Q: The target is the UPF0150 protein jhp_0960 from Helicobacter pylori.

Target sequence: MLINAVIEKDENGYFAFVPFLKGCVSQGKSYEEALRNIKEAIELYLGDLEADELAFLSKKNSVIAPIEIAFA

Starting minibinder: SISLIALAKILREAVKTTNADNFQGAQKLLLKVLLQMRKGVRRGTATQEEKAFVQEVFEEAFEKLKDKLDDPQRRVVEVLVEEVRAVAAQ

Predicted starting complex, target first:
């Protein structure tokens, strides 16, 4: 199963979240740390789901589409 | 295993020694408590007293940590407090 996470960099580190898993968030001082931490958060989150919830989630895969804008 | 109240008390104790340099432990506990609370609400086994206590612990955690954490860490706590508030209202 593939899960899409978003990792945002700011001045003080990295924030990570999973758009369709409410409360599945993490942080890290580096990209790699944030990635490890969000993976752990996803694993905890999914381990708490019932079998029907997990099956529904696995059908719900979406795509990430980068959109180029000539604005910036 | 561990009850929701006992897990929330462990989180409360961990917060006392948490700062930006050791935040990962508290982050993991915050998520574990939230997930266990959600499970209890989903199954109809979480009492109003339990939900109120967990929310109190999370609100306390934010107040104690907000000035000790960096921006991404604080944002983690903010998001998790918001989720606990939503679950407690169910």
């Amino acid at each position: 199963m593939l899960i899409n996470a978003v990792i945002e960099k700011d001045e003080n580190g990295y924030f990570a979240f999973v758009p369709f898993l409410k409360g599945c968030v993490s942080q890290g001082k580096s990209y790699e740390e944030a990635l490890r931490n969000i993976k752990e958060a996803i694993e905890l989150y999914l381990g708490d789901l019932e079998a029907d919830e997990l099956a529904f989630l696995s059908k719900k895969n979406s795509v990430i589409a980068p959109i180029e804008i000539a604005f910036a | 295993s561990i009850s929701l109240i006992a897990l929330a008390k462990i989180l409360r104790e961990a917060v006392k020694t948490t700062n930006a340099d050791n935040f990962q432990g508290a982050q993991k506990l915050l998520l574990k408590v939230l997930l266990q609370m959600r499970k209890g609400v989903r199954r109809g086994t979480a009492t109003q007293e339990e939900k109120a206590f967990v929310q109190e612990v999370f609100e306390e955690a934010f107040e104690k940590l907000k000035d000790k954490l960096d921006d991404p860490q604080r944002r983690v706590v903010e998001v998790l407090v918001e989720e606990v508030r939503a679950v407690a209202a169910q």

A: All structures and binding effects here are model predictions, with nothing measured.

Q: The first trial puts histidine in place of the binder's Gln73, which rests against target Gln27. What happens?

A: Predicted affinity is about the same. His73 keeps that contact and adds a hydrogen bond to it, but the starting design remains the incumbent.

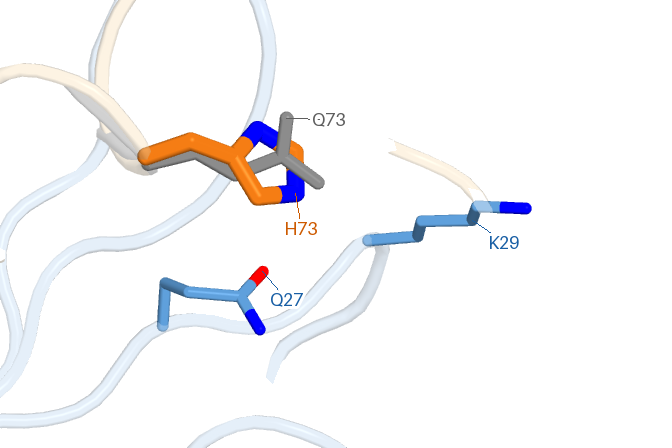
Histidine (orange) in place of binder Gln73 (gray), with target Gln27 and Lys29 (blue). Dashes in these pictures mark polar contacts in a single prediction; the text counts only contacts that most of the models share.

Q: What about asparagine in place of Pro72, which nestles against target Asp10 and Asn12 through Phe15?

A: Predicted affinity holds steady. Asn72 still touches target Tyr14 and Phe15, and a hydrogen bond to Asp10 may offset the lost packing.

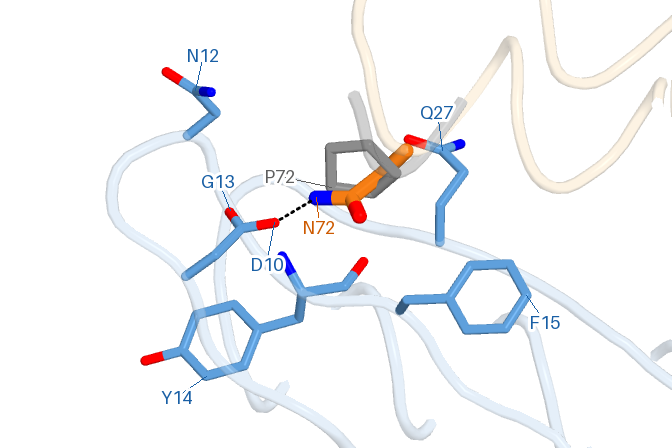
Asparagine in place of Pro72, near target Asp10, Tyr14 and Phe15.

Q: Binder Gln27 touches target Ser26 and hydrogen-bonds to target Gln27, while Lys39 pairs with target Asp48. What about aspartate in place of Gln27 and arginine in place of Lys39?

A: There is little change in predicted affinity. Arg39 preserves the salt bridge, while the shorter Asp27 hardly reaches the target strand.

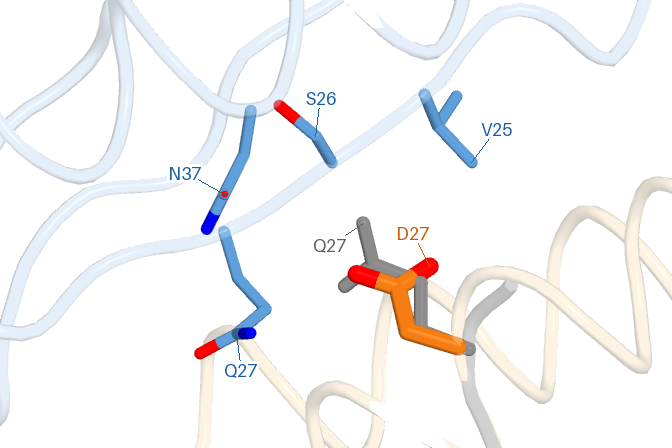
Aspartate in place of binder Gln27, near target Val25, Ser26 and Gln27.

Q: Ala20 grazes target Lys29, and Arg75 salt-bridges to target Glu8 while lying against Phe15. How about threonine in place of Ala20 and methionine in place of Arg75?

A: Predicted affinity decreases slightly. Thr20 hydrogen-bonds to target Lys29 and Met75 retains the Phe15 contact, so the missing salt bridge is a plausible cause.

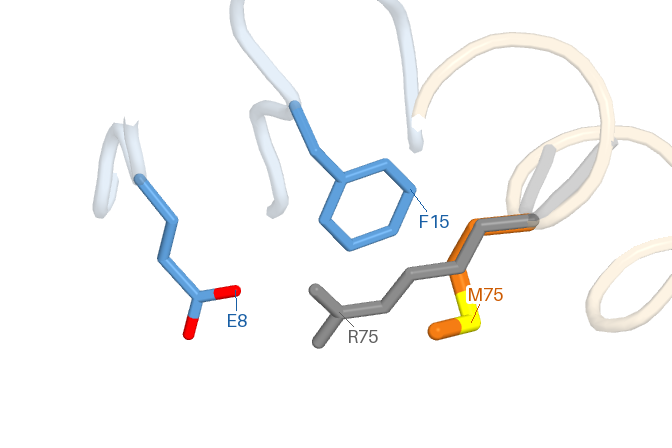
Methionine in place of Arg75, with target Glu8 and Phe15.

Q: Gln24 hydrogen-bonds to target Asn37 and Glu40, and Arg42 engages target Asp48, Glu50 and Glu53. What about arginine in place of both Gln24 and Lys39, with lysine in place of Arg42?

A: Predicted affinity stays level. Arg24 pairs with target Glu40, while Arg39 and Lys42 bridge to the target's acidic stretch from Asp48 to Glu53, which seems to accept either positive side chain.

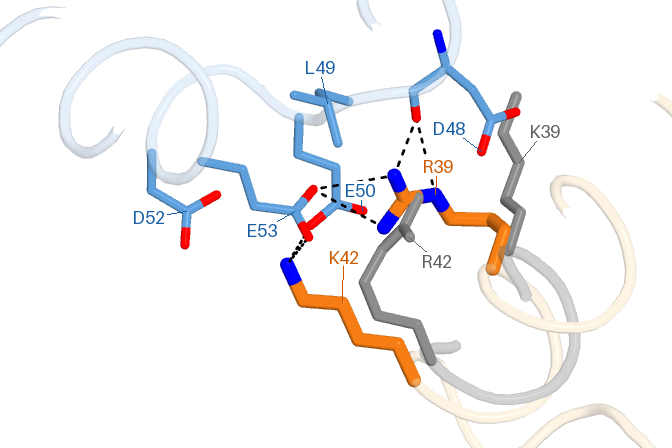
Lysine in place of Arg42 and arginine in place of Lys39, near target Asp48, Glu50 and Glu53.

Q: And tyrosine in place of Arg75, with leucine in place of Val76, which sits against target Phe15 and Val25 through Gln27?

A: Predicted affinity is far lower. Both keep their packing partners, but the bridge to target Glu8 disappears and binder Val79 loses target Val25. The larger leucine may crowd the site, though its effect cannot be separated from tyrosine's.

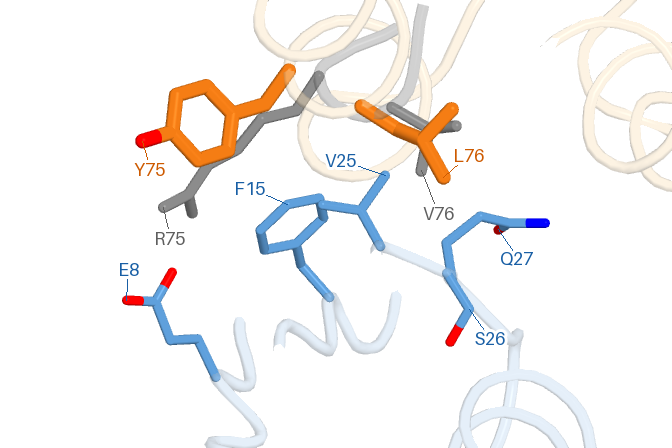
Leucine in place of Val76 and tyrosine in place of Arg75, with target Glu8, Phe15 and Val25.

Q: Phe23 leans on target Gln27, and Asp70 pairs with target Lys29. What follows from serine in place of Phe23 and tyrosine in place of Asp70?

A: Predicted affinity hardly moves. Ser23 makes no lasting contact and Tyr70 meets target Asn12, suggesting that neither original interaction is essential.

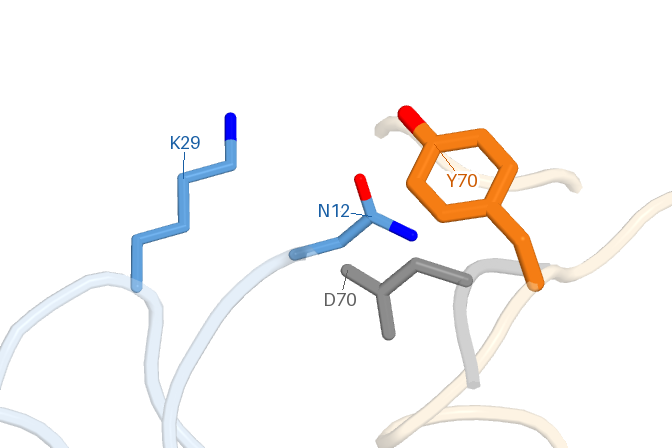
Tyrosine in place of Asp70, with target Asn12 and Lys29.

Q: What about tryptophan in place of Ala20, tyrosine in place of Lys39, and arginine in place of Asp71, which sits near the like-charged target Asp10?

A: Predicted affinity is slightly lower. Arg71 bridges to target Asp10 and Glu11, but Trp20 finds no steady partner and Tyr39 forfeits the bridge to target Asp48. That loss may outweigh the gain.

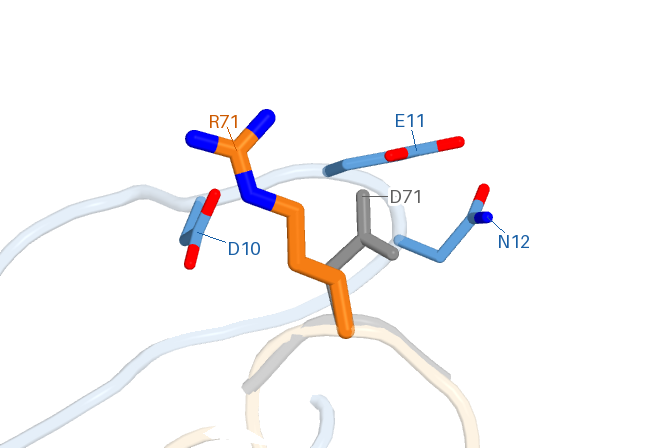
Arginine in place of Asp71, near target Asp10, Glu11 and Asn12.

Q: How do histidine in place of Arg42 and valine in place of Arg75 fare, given that both arginines pair with target glutamates?

A: Predicted affinity decreases. His42 touches target Glu50 and Glu53, and Val75 touches target Phe15, but neither forms a salt bridge. Packing alone probably cannot replace the charges.

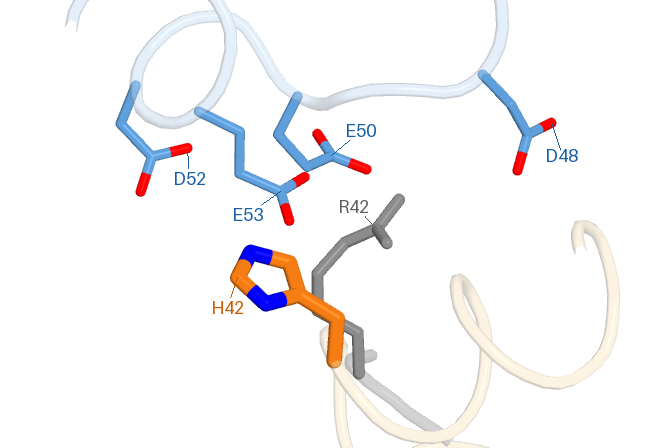
Histidine in place of Arg42, near target Glu50 and Glu53.

Q: Leu31 contacts Ala41 and Leu44 on a target helix, and Leu35 contacts its Leu44, Tyr45 and Asp48. What about histidine in place of each, plus leucine in place of Arg75?

A: This trial has lower predicted affinity. Both histidines hydrogen-bond to the target backbone but lose some packing, and Leu75 cannot pair with target Glu8. Polar rings may suit this greasy patch poorly, though no mutation is isolated.

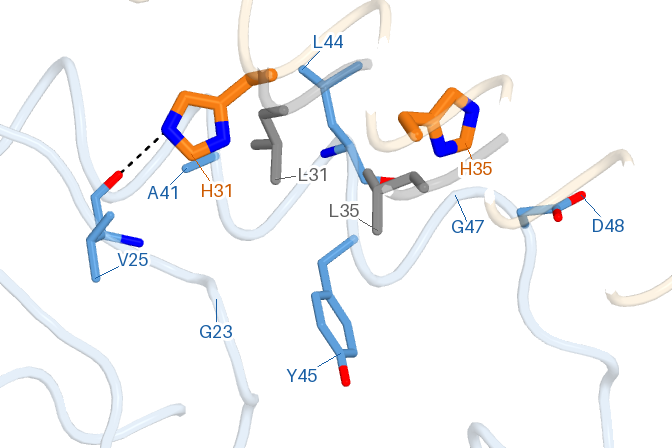
Histidine in place of Leu31 and Leu35, with target Ala41, Leu44 and Tyr45.

Q: And tyrosine in place of Gln36, which only brushes target Asp48?

A: Predicted affinity is essentially unchanged. Tyrosine also just skims that residue, as fits a position at the interface's edge.

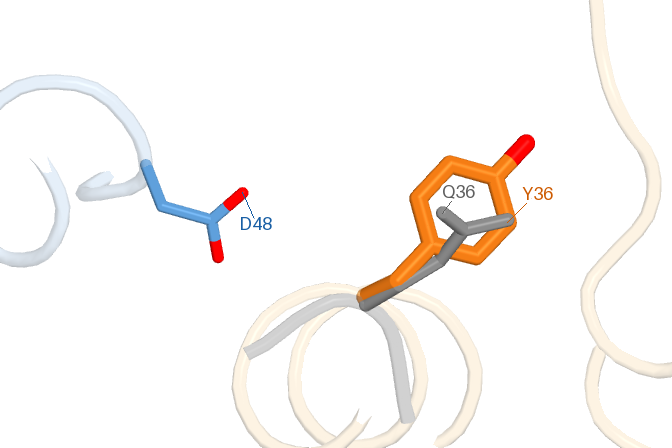
Tyrosine in place of Gln36, with target Asp48.

Q: Arg42 and Asp70 both form salt bridges to the target. What about lysine in place of Arg42 and leucine in place of Asp70?

A: Predicted affinity roughly matches the incumbent's. Lys42 pairs with target Asp52 and Glu53, and Leu70 settles against target Asn12, apparently an even trade.

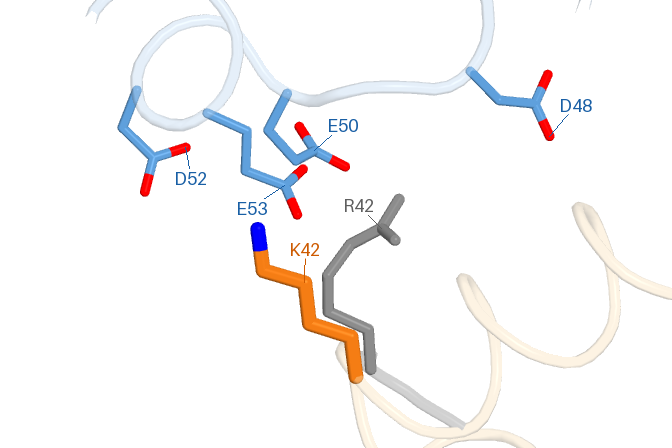
Lysine in place of Arg42, near target Asp52 and Glu53.

Q: Suppose those two mutations come with lysine in place of Phe62, which has no steady target contact?

A: Again, predicted affinity is similar. Lys42 pairs with the target's acids and Leu70 touches its Asn12, while Lys62 stays off the interface.

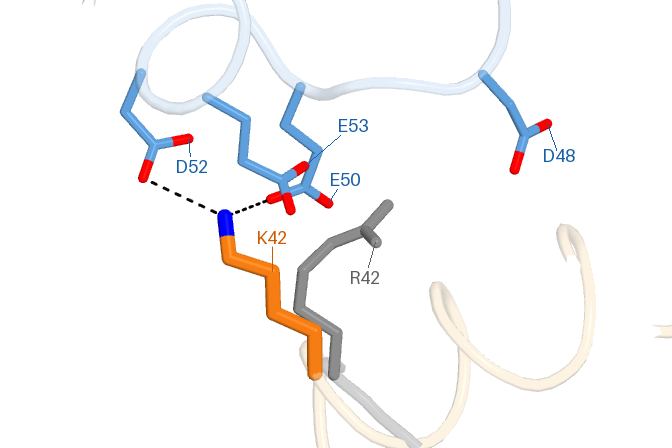
Lysine in place of Arg42, with target Glu50, Asp52 and Glu53.

Q: What about phenylalanine in place of Leu34, which grazes target Gly23?

A: Predicted affinity increases slightly, making this the incumbent. Phe34 lightly brushes target Lys22, Gly23 and Tyr45. The ring may fill space better, but such faint contacts explain little.

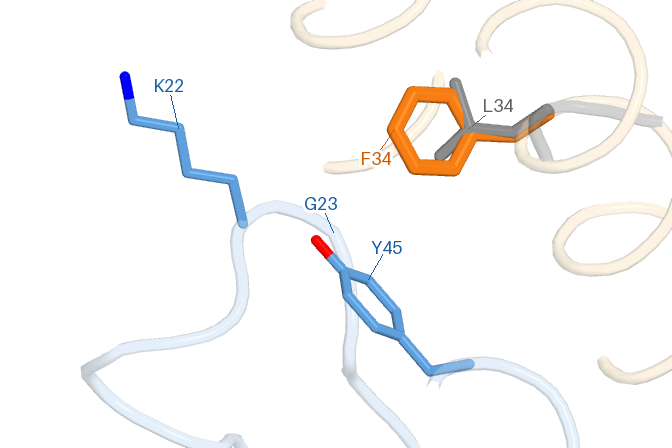
Phenylalanine in place of Leu34, with target Lys22, Gly23 and Tyr45.

Q: How about histidine in place of Leu35, against the target helix, and phenylalanine in place of Arg75, the partner of target Glu8?

A: Predicted affinity is lower. His35 keeps its neighbours and hydrogen-bonds to target Asp48, while Phe75 keeps only target Phe15. The lost bridge, burial of a polar ring, or both could be responsible.

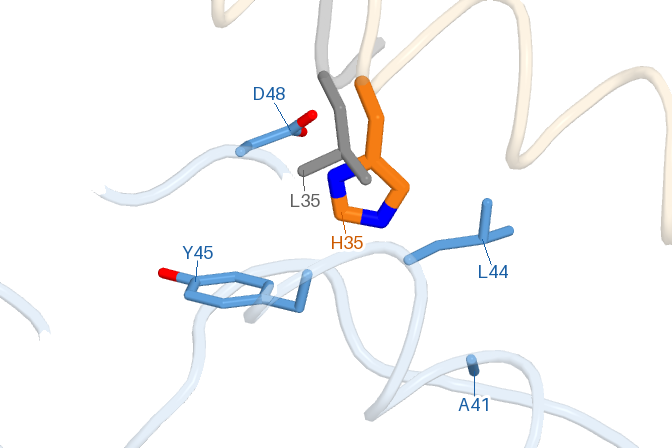
Histidine in place of Leu35, near target Leu44, Tyr45 and Asp48.

Q: Binder Gln27 meets target Ser26 and Gln27, Lys39 meets target Asp48, and Asp71 lies near target Asp10. What about glutamate in place of Gln27, arginine in place of Lys39 and serine in place of Asp71?

A: Predicted affinity is higher, and all three join the incumbent. Glu27 hydrogen-bonds to target Ser26 and Gln27, Arg39 keeps the salt bridge, and Ser71 hydrogen-bonds to target Asp10. The new bonds or reduced repulsion may contribute.

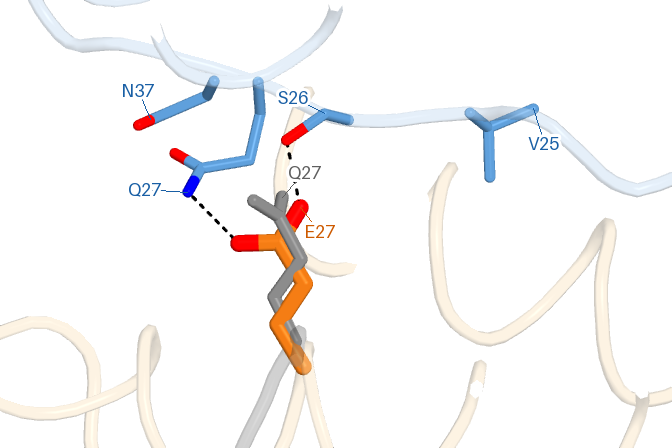
Glutamate in place of binder Gln27, with target Ser26 and Gln27.

Q: What about aspartate in place of that Ser71, with threonine in place of Val79, which touches target Val25?

A: Predicted affinity barely shifts, so the incumbent stands. Thr79 keeps the contact, and Asp71 again faces target Asp10. This suggests that relieving the repulsion is not the main source of the previous gain.

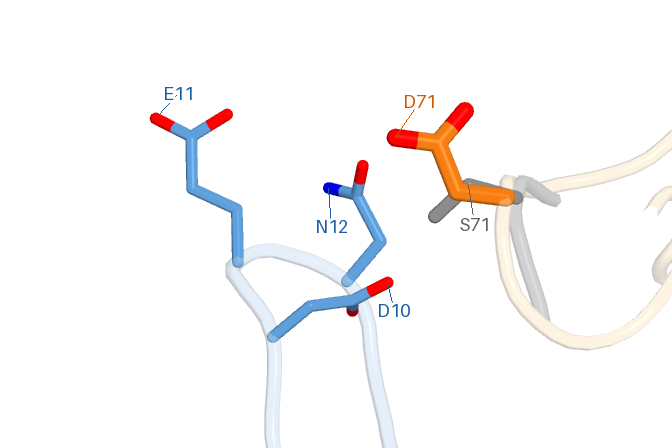
Aspartate in place of Ser71, near target Asp10, Glu11 and Asn12.

Q: Gln36 now has no steady contact, while Asp70 touches target Asn12 and pairs with target Lys29. What about lysine in place of Gln36 and leucine in place of Asp70?

A: Predicted affinity is slightly higher, and both are kept. Leu70 retains only target Asn12, and Lys36 has no lasting partner. These contacts don't explain the gain, though a more positive binder may suit this acidic target.

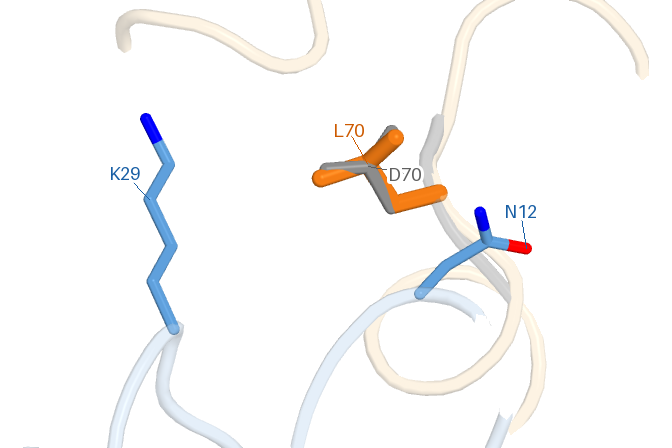
Leucine in place of Asp70, with target Asn12 and Lys29.

Q: Which design is best overall?

A: The incumbent carrying Glu27, Phe34, Lys36, Arg39, Leu70 and Ser71. Its predicted affinity is far higher than the starting design's, and its interface is confidently modelled.

Final sequence: SISLIALAKILREAVKTTNADNFQGAEKLLLKVFLKMRRGVRRGTATQEEKAFVQEVFEEAFEKLKDKLLSPQRRVVEVLVEEVRAVAAQ

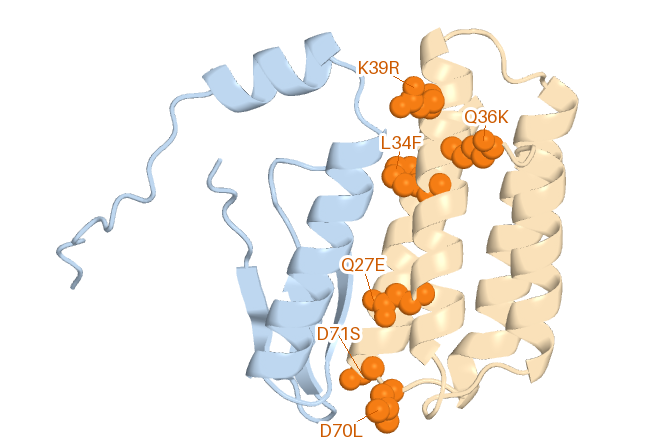
The final complex, with the target pale blue, the binder pale orange and side chains that differ from the start as orange spheres.

Q: What does this target want from a binder?

A: The predictions favor two helices with nonpolar centres and charged edges. On one, Leu31 and Leu35 cover the target helix around Leu44, while positive residues at 38, 39, 42 and 43 meet target Asp48, Glu50 and Glu53. Phenylalanine helps slightly at binder position 34, and position 27 appears to suit a polar side chain long enough to reach target Ser26 and Gln27.

On the other, Pro72, Val76, Val79 and Leu80 cover the target surface around Phe15 and Val25, and Arg75 both pairs with target Glu8 and lies against Phe15. Binder positions 70 through 73 tolerate some variety.

Above all, the predictions favor keeping Arg75, since every variant without it has lower predicted affinity, though each carries other mutations too. With the same caveat, they argue against histidine at 31 or 35, extra bulk at 76, and losing the positive charge at 39 or 42.